Researcher: The target is the resolvase/invertase-type recombinase catalytic domain-containing protein from Streptomyces.

Target sequence: MTTREEKAPAVLYICAQPSPGAETRGLAEKRATEEGRDFATRHGLSITEVITDPYGEPVPQKRNGWNKVRELAKRGEVGAVITRWPTMISPNHERRYPEVAALQDCGTQVLFSWAPLAATVGGGATR

Starting binder: SMRESVLLIFREVIRILEKIGRRDIAERVRKLMREFIRSSDPEKRRILREFLRLMRELLKLIRSGKKPDLTVYQQIHFVQLDLWEIERRARR

Modelled complex:
Amino acid sequence: MTTREEKAPAVLYICAQPSPGAETRGLAEKRATEEGRDFATRHGLSITEVITDPYGEPVPQKRNGWNKVRELAKRGEVGAVITRWPTMISPNHERRYPEVAALQDCGTQVLFSWAPLAATVGGGATR
Amino acid sequence: SMRESVLLIFREVIRILEKIGRRDIAERVRKLMREFIRSSDPEKRRILREFLRLMRELLKLIRSGKKPDLTVYQQIHFVQLDLWEIERRARR
């Protein structure tokens, strides 16, 4: 048994829309990864795994990557999931809220990395 | 449906508030939920506006705290955005 919470391990979840034409999903994933790593650094989180799903499946439970995120949380292997925006989980709040609640029930926080909002709260005493 | 979406949001907000030890605010939200269930459609819109107001007050409380919880703040922020959109649709 441990009470240590010095650096909660985190999973970075990416669900990036592929670029048309000659552009590859790799560029979008690289940008999203850099954003997620910057967020984790600012908030003292340790990304232990980066999990990616292709864009297109609106039901989170049908995505292989999201199912891996759920399993990591169920096993207690991560304390946080970082993703860019709530629509990465689902554009439908009826599907999104239960997923967030399920992760929280495992002791896993859900954090969104794209937002001046996150910087405002984490930025300390601002007026 | 709109009704089911709002009820889901009520339940999730109550869950969040109880986890962070704010049973006083959770009880206020629970009372609004009961009113929402029993109310006619025009009254439902008024109750949605009250719920939205309460969420905005909660965001102020979280921001002014000594150690703001980023997870809770983000959750409530997106709750108020979802409620705003639902209330806008109900005006039609």
């Amino acid at each position: 048994m441990t009470t240590r919470e010095e650096k909660a391990p985190a999973v970075l979840y990416i669900c990036a829309q592929p670029s048309p034409g000659a552009e590859t999903r790799g560029l979008a994933e690289k940008r999203a990864t850099e954003e997620g790593r910057d967020f984790a650094t600012r908030h003292g989180l340790s990304i232990t795994e980066v999990i990616t799903d292709p864009y297109g499946e609106p039901v989170p439970q049908k995505r292989n990557g999201w199912n891996k995120v759920r399993e990591l949380a169920k096993r207690g292997e991560v304390g946080a999931v970082i993703t860019r925006w709530p629509t990465m989980i689902s554009p439908n709040h009826e599907r999104r809220y239960p997923e967030v609640a399920a992760l929280q029930d495992c002791g896993t926080q859900v954090l969104f990395s794209w937002a001046p909002l996150a910087a405002t709260v984490g930025g300390g005493a601002t007026r | 449906s709109m009704r089911e979406s709002v009820l889901l949001i009520f339940r999730e907000v109550i869950r969040i508030l109880e986890k962070i030890g704010r049973r006083d605010i959770a009880e206020r939200v629970r009372k609004l939920m009961r009113e929402f269930i029993r109310s006619s459609d025009p009254e439902k819109r008024r109750i949605l506006r009250e719920f939205l107001r309460l969420m905005r007050e909660l965001l102020k409380l979280i921001r002014s705290g000594k150690k703001p919880d980023l997870t809770v703040y983000q959750q409530i922020h997106f709750v108020q955005l979802d409620l705003w959109e639902i209330e806008r649709r109900a005006r039609r």

Modeller: All structures and effects on binding here are a prediction model's estimates, not measurements.

Researcher: The first step is F78V, in the binder's helix 4. How does it fare?

Modeller: It ranks better and becomes the baseline. The phenylalanine lies against the target's W85, P86 and F112. Valine keeps P86 and F112, while the binder's L81 takes up the contact with W85. A smaller hydrophobic side chain may let the helix settle more comfortably against these bulky rings.

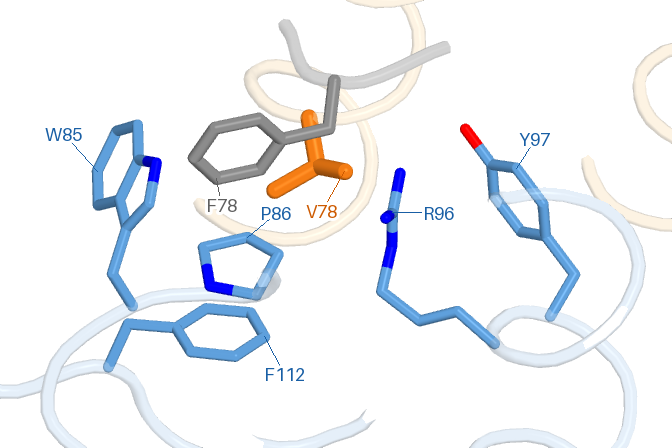
F78V is shown with the old side chain in gray, the new one in orange, and target residues including W85, P86 and F112 in blue. Here and below, any dashes link polar atoms that lie close in one sampled model; a bond that most other predictions lack is treated as absent in the text.

Researcher: What about I9W, in helix 1?

Modeller: That swap ranks far worse than the baseline. Isoleucine rests against the target's Y97, and with tryptophan the binder has no reliable placement. The large ring may not fit there, though I have no new contacts to confirm that.

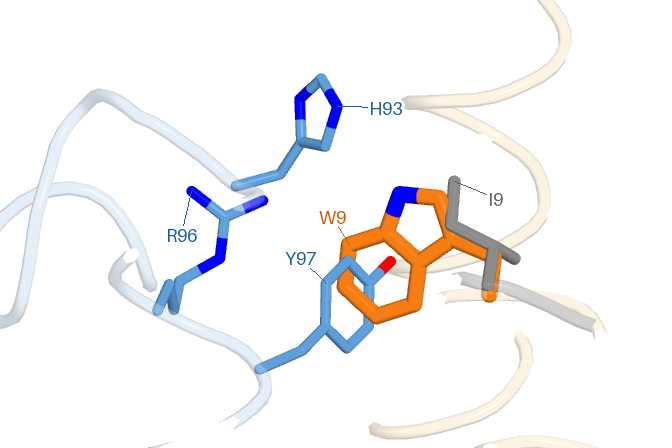
The I9W variant is laid onto the earlier design's pose, beside target H93, R96 and Y97.

Researcher: And I9R at the same position?

Modeller: It is predicted to be very harmful too, and leaves the docking uncertain. Arginine replaces a compact hydrophobic partner for the target's Y97 with a long, charged one, which probably suits this spot poorly.

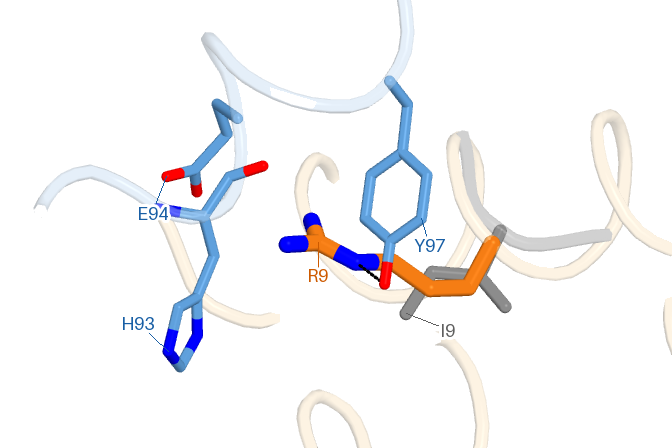
I9R appears with target H93, E94 and Y97.

Researcher: A turn further along helix 1, what does E12R do?

Modeller: It ranks about the same, so the baseline keeps glutamate. Both side chains touch the target's Y97, and arginine also reaches V100 and hydrogen-bonds to Q104. Meanwhile, the binder's Q75 trades its bond with Q104 for one to the target's V110 backbone. The gains and losses may simply offset each other.

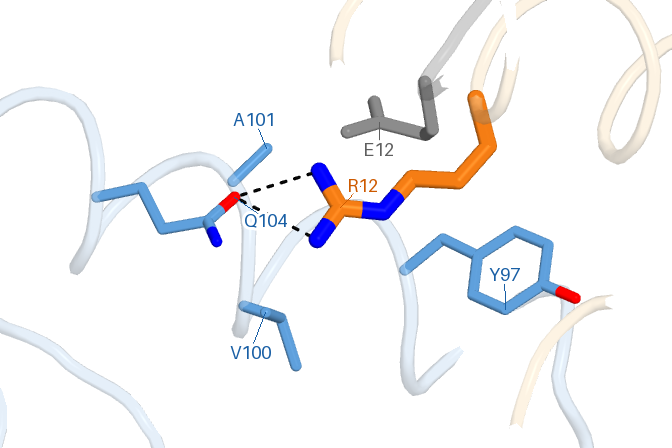
E12R is drawn among target Y97, V100, A101 and Q104.

Researcher: How does E4R, near the start of that helix, compare?

Modeller: This swap is predicted to be helpful, and it joins F78V in the baseline. The original glutamate sits near the target's E94, putting like charges together. Arginine instead lies against E94 and forms a salt bridge, so turning repulsion into attraction is the likely benefit. Elsewhere, the binder's S5 loses its hydrogen bonds to target H93 and E94, while the binder's D82 gains one to H93 and its V78 reaches target L117.

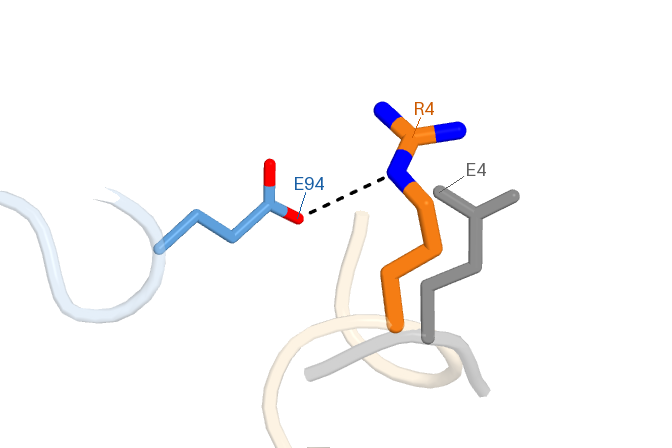
E4R is shown beside target E94.

Researcher: Back in helix 4, what comes of Q74D?

Modeller: It ranks far worse. Glutamine leans on the target's F112 and hydrogen-bonds to its backbone, whereas the aspartate variant yields no trustworthy complex. Aspartate is shorter, charged and unable to donate a side-chain hydrogen bond, so it probably cannot keep that link to the target's strand.

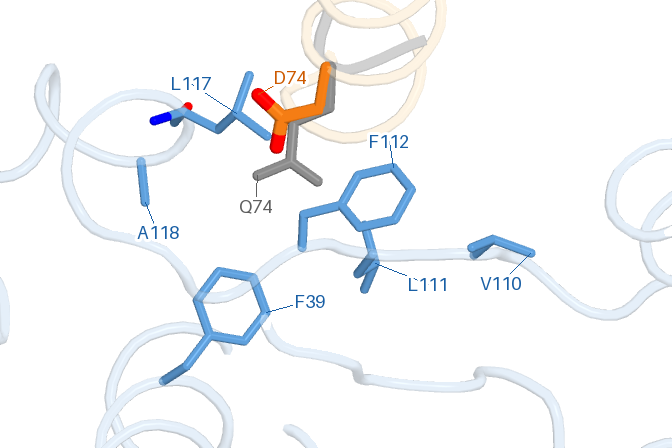
The Q74D variant is overlaid on the earlier design's pose, near target V110, L111, F112 and L117.

Researcher: What is the prediction for D82G, further along that helix?

Modeller: The swap is predicted to be very harmful. Aspartate makes a salt bridge with the target's R96 and nestles against H93 and Y97, hydrogen-bonding to both. Glycine has no side chain for any of this and may also loosen the helix. Either could explain why no dependable pose emerges.

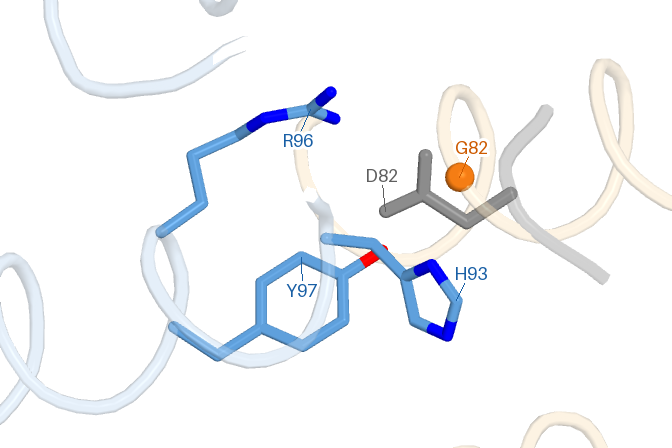
D82G appears alongside target H93, R96 and Y97.

Researcher: And V79E, a turn earlier?

Modeller: That ranks far worse than the baseline. Valine touches the target's Y97, and glutamate keeps the contact and adds a hydrogen bond. However, the binder's I9 loses Y97, and its R15 loses a salt bridge with target D105. The new bond probably cannot repay the cost of placing a charge among hydrophobic neighbours.

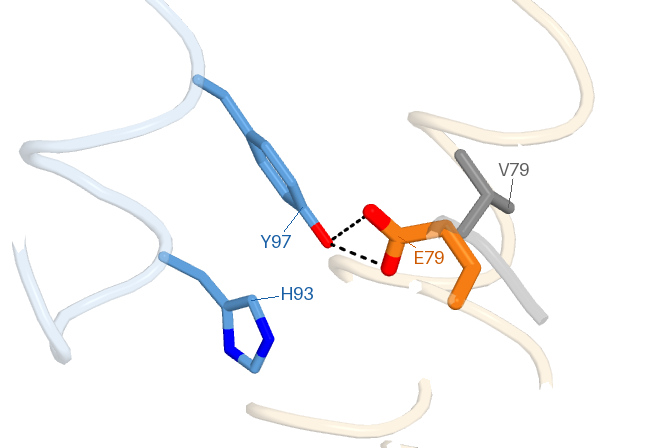
V79E is pictured with target H93 and Y97.

Researcher: What happens with R63Y, in helix 3?

Modeller: It ranks much worse. Arginine has no consistent contact with the target, and tyrosine only grazes the target's V121. Yet the binder shifts, gaining some contacts while its R4 loses the salt bridge to target E94 and its L8 leaves that residue too. The contacts at position 63 do not explain why.

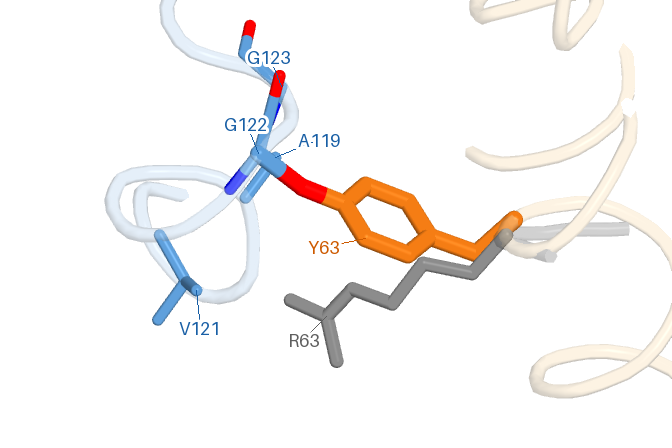
R63Y is shown near target A119, V121, G122 and G123, with the old binder laid onto the new pose.

Researcher: How about I86W, late in helix 4?

Modeller: This step is predicted to be very harmful. Isoleucine and tryptophan both lie against the target's H93. The binder's L81 loses target W85, while its S5 regains a hydrogen bond to target E94. The extra bulk may disturb how the helix sits, but these modest changes do not fully account for so large a drop.

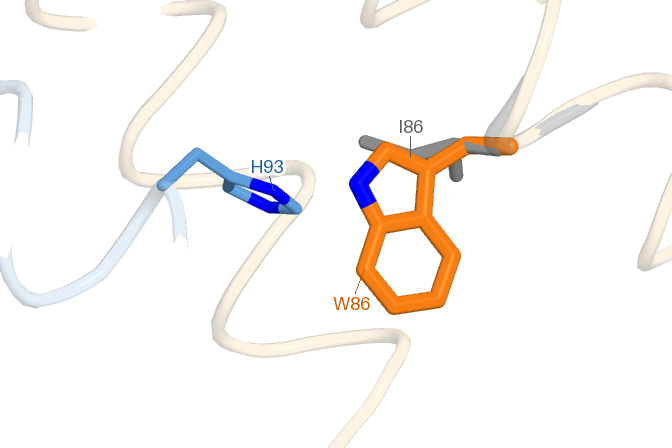
I86W is drawn next to target H93.

Researcher: Returning to helix 1, where does I9K rank?

Modeller: Far worse than the baseline. With lysine replacing the isoleucine that meets the target's Y97, the binder cannot be placed with confidence. Tryptophan, arginine and lysine all fare alike, which suggests that this position needs something both compact and hydrophobic.

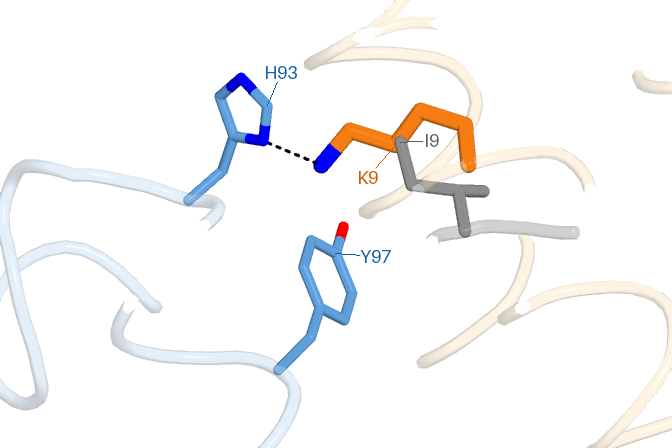
I9K appears with target H93 and Y97.

Researcher: What does Q74I do in helix 4?

Modeller: It ranks far worse. Isoleucine gives up glutamine's contact and backbone hydrogen bond with the target's F112, and meets W85 and W114 instead. The pose moves, and the binder's R4 loses its salt bridge to target E94. Taken with Q74D, this suggests that glutamine's reach and amide group help hold the binder in position.

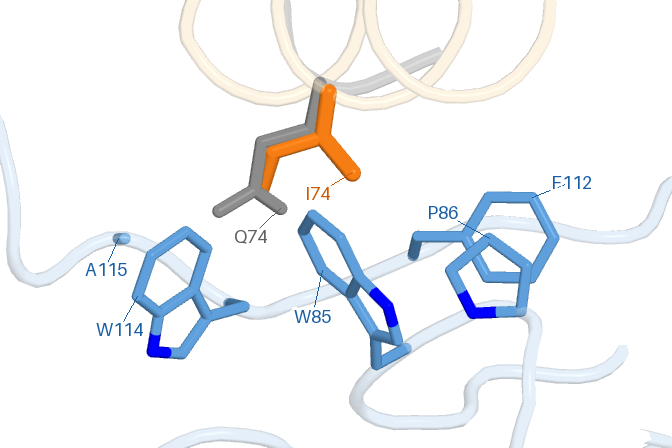
Q74I is shown among target W85, F112 and W114, with the old binder overlaid on the new pose.

Researcher: And E12L, in helix 1?

Modeller: It is predicted to be harmless, but brings no clear gain and is not carried forward. Leucine keeps glutamate's contact with the target's Y97 and adds V100 and A101. The binder's Q75 again switches from target Q104 to the V110 backbone. Since acidic, basic and hydrophobic residues rank alike, position 12 seems to ask for no particular chemistry.

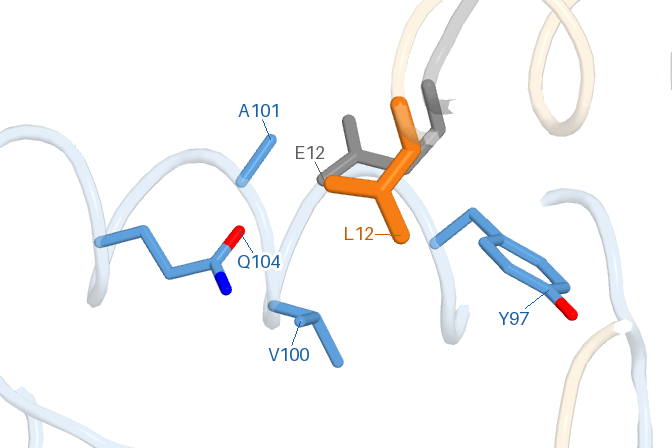
E12L is pictured among target Y97, V100, A101 and Q104.

Researcher: How does Q75R, in helix 4, turn out?

Modeller: It ranks about level with the baseline, which stays as it is. Glutamine hydrogen-bonds to the target's Q104, and arginine keeps that bond while also resting against the residue. Either long polar side chain appears able to do the job.

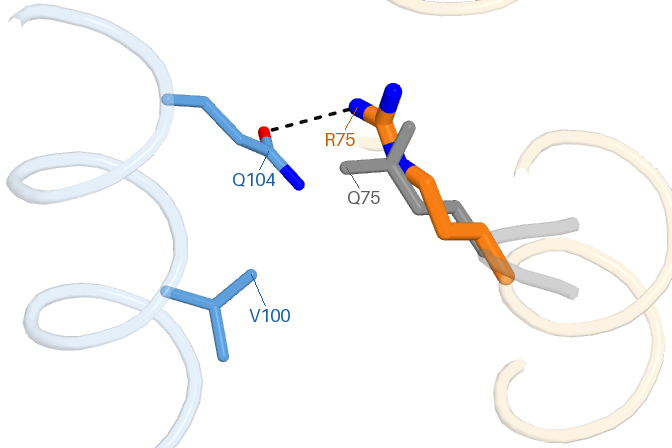
Q75R is drawn with target V100 and Q104.

Researcher: What about L8Q, in helix 1?

Modeller: That swap is predicted to be very harmful. Leucine fits against E94, Y97 and P98 on a target helix, and the glutamine variant finds no convincing placement. The side chains are similar in size, so the loss of leucine's branched, nonpolar surface is the likely cause.

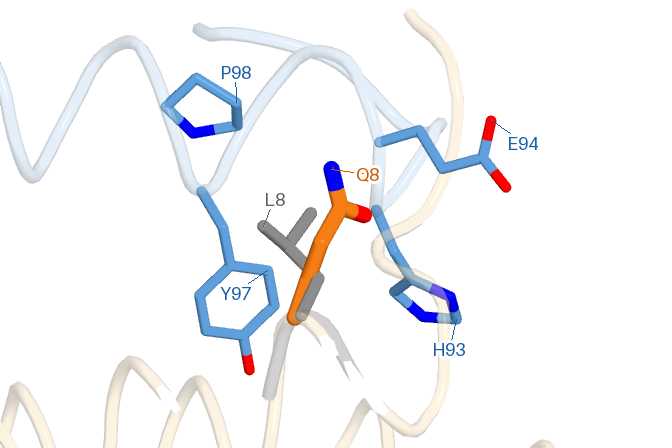
The L8Q variant is laid onto the earlier design's pose, beside target H93, E94, Y97 and P98.

Researcher: And L70A, at the start of helix 4?

Modeller: It ranks far worse. Leucine sits against the target's F39, H43 and L111, and with alanine the arrangement of the complex becomes uncertain. A methyl group is probably too small to cover that patch and anchor this end of the helix.

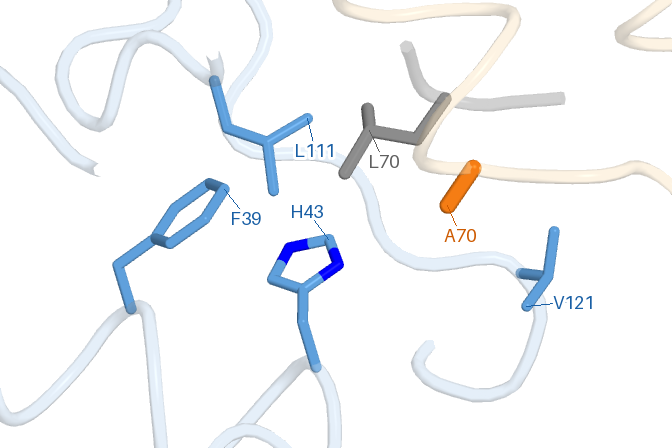
L70A appears with target F39, H43, L111 and V121.

Researcher: Which design comes out best overall?

Modeller: The one carrying E4R/F78V, which ranks far better than the start and has a confidently predicted interface.

Its sequence is: SMRRSVLLIFREVIRILEKIGRRDIAERVRKLMREFIRSSDPEKRRILREFLRLMRELLKLIRSGKKPDLTVYQQIHVVQLDLWEIERRARR

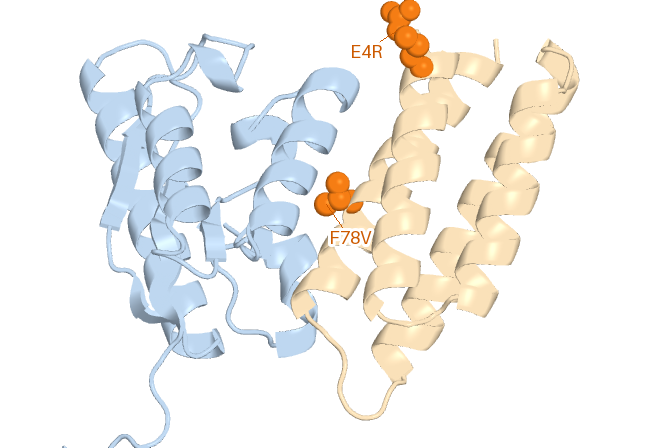
The whole final complex shows the target in pale blue and the binder in pale orange, with the E4R/F78V side chains as orange spheres.

Researcher: So what does this target want from a binder?

Modeller: The predictions favor an interface carried by helices 1 and 4, with the binder's L8, I9 and V79 providing moderately sized hydrophobic side chains around the target's Y97. They also favor leucine at binder position 70, against target F39, H43 and L111, and valine over phenylalanine at 78, beside target P86 and F112.

Among the binder's polar residues, they favor glutamine at 74 for the target's F112 backbone, aspartate at 82 for target H93, R96 and Y97, and arginine at 4 opposite target E94. Binder positions 12 and 75 tolerate the swaps described.

On the binder, the predictions argue against a negative charge at 4, polar or charged side chains at 8, 9 and 79, tryptophan at 9 or 86, and tyrosine at 63. They also disfavor trimming L70 or D82, or replacing Q74 with aspartate or isoleucine. Added contacts alone do not ensure stronger predicted binding, so match each side chain's size and charge to the surface it faces.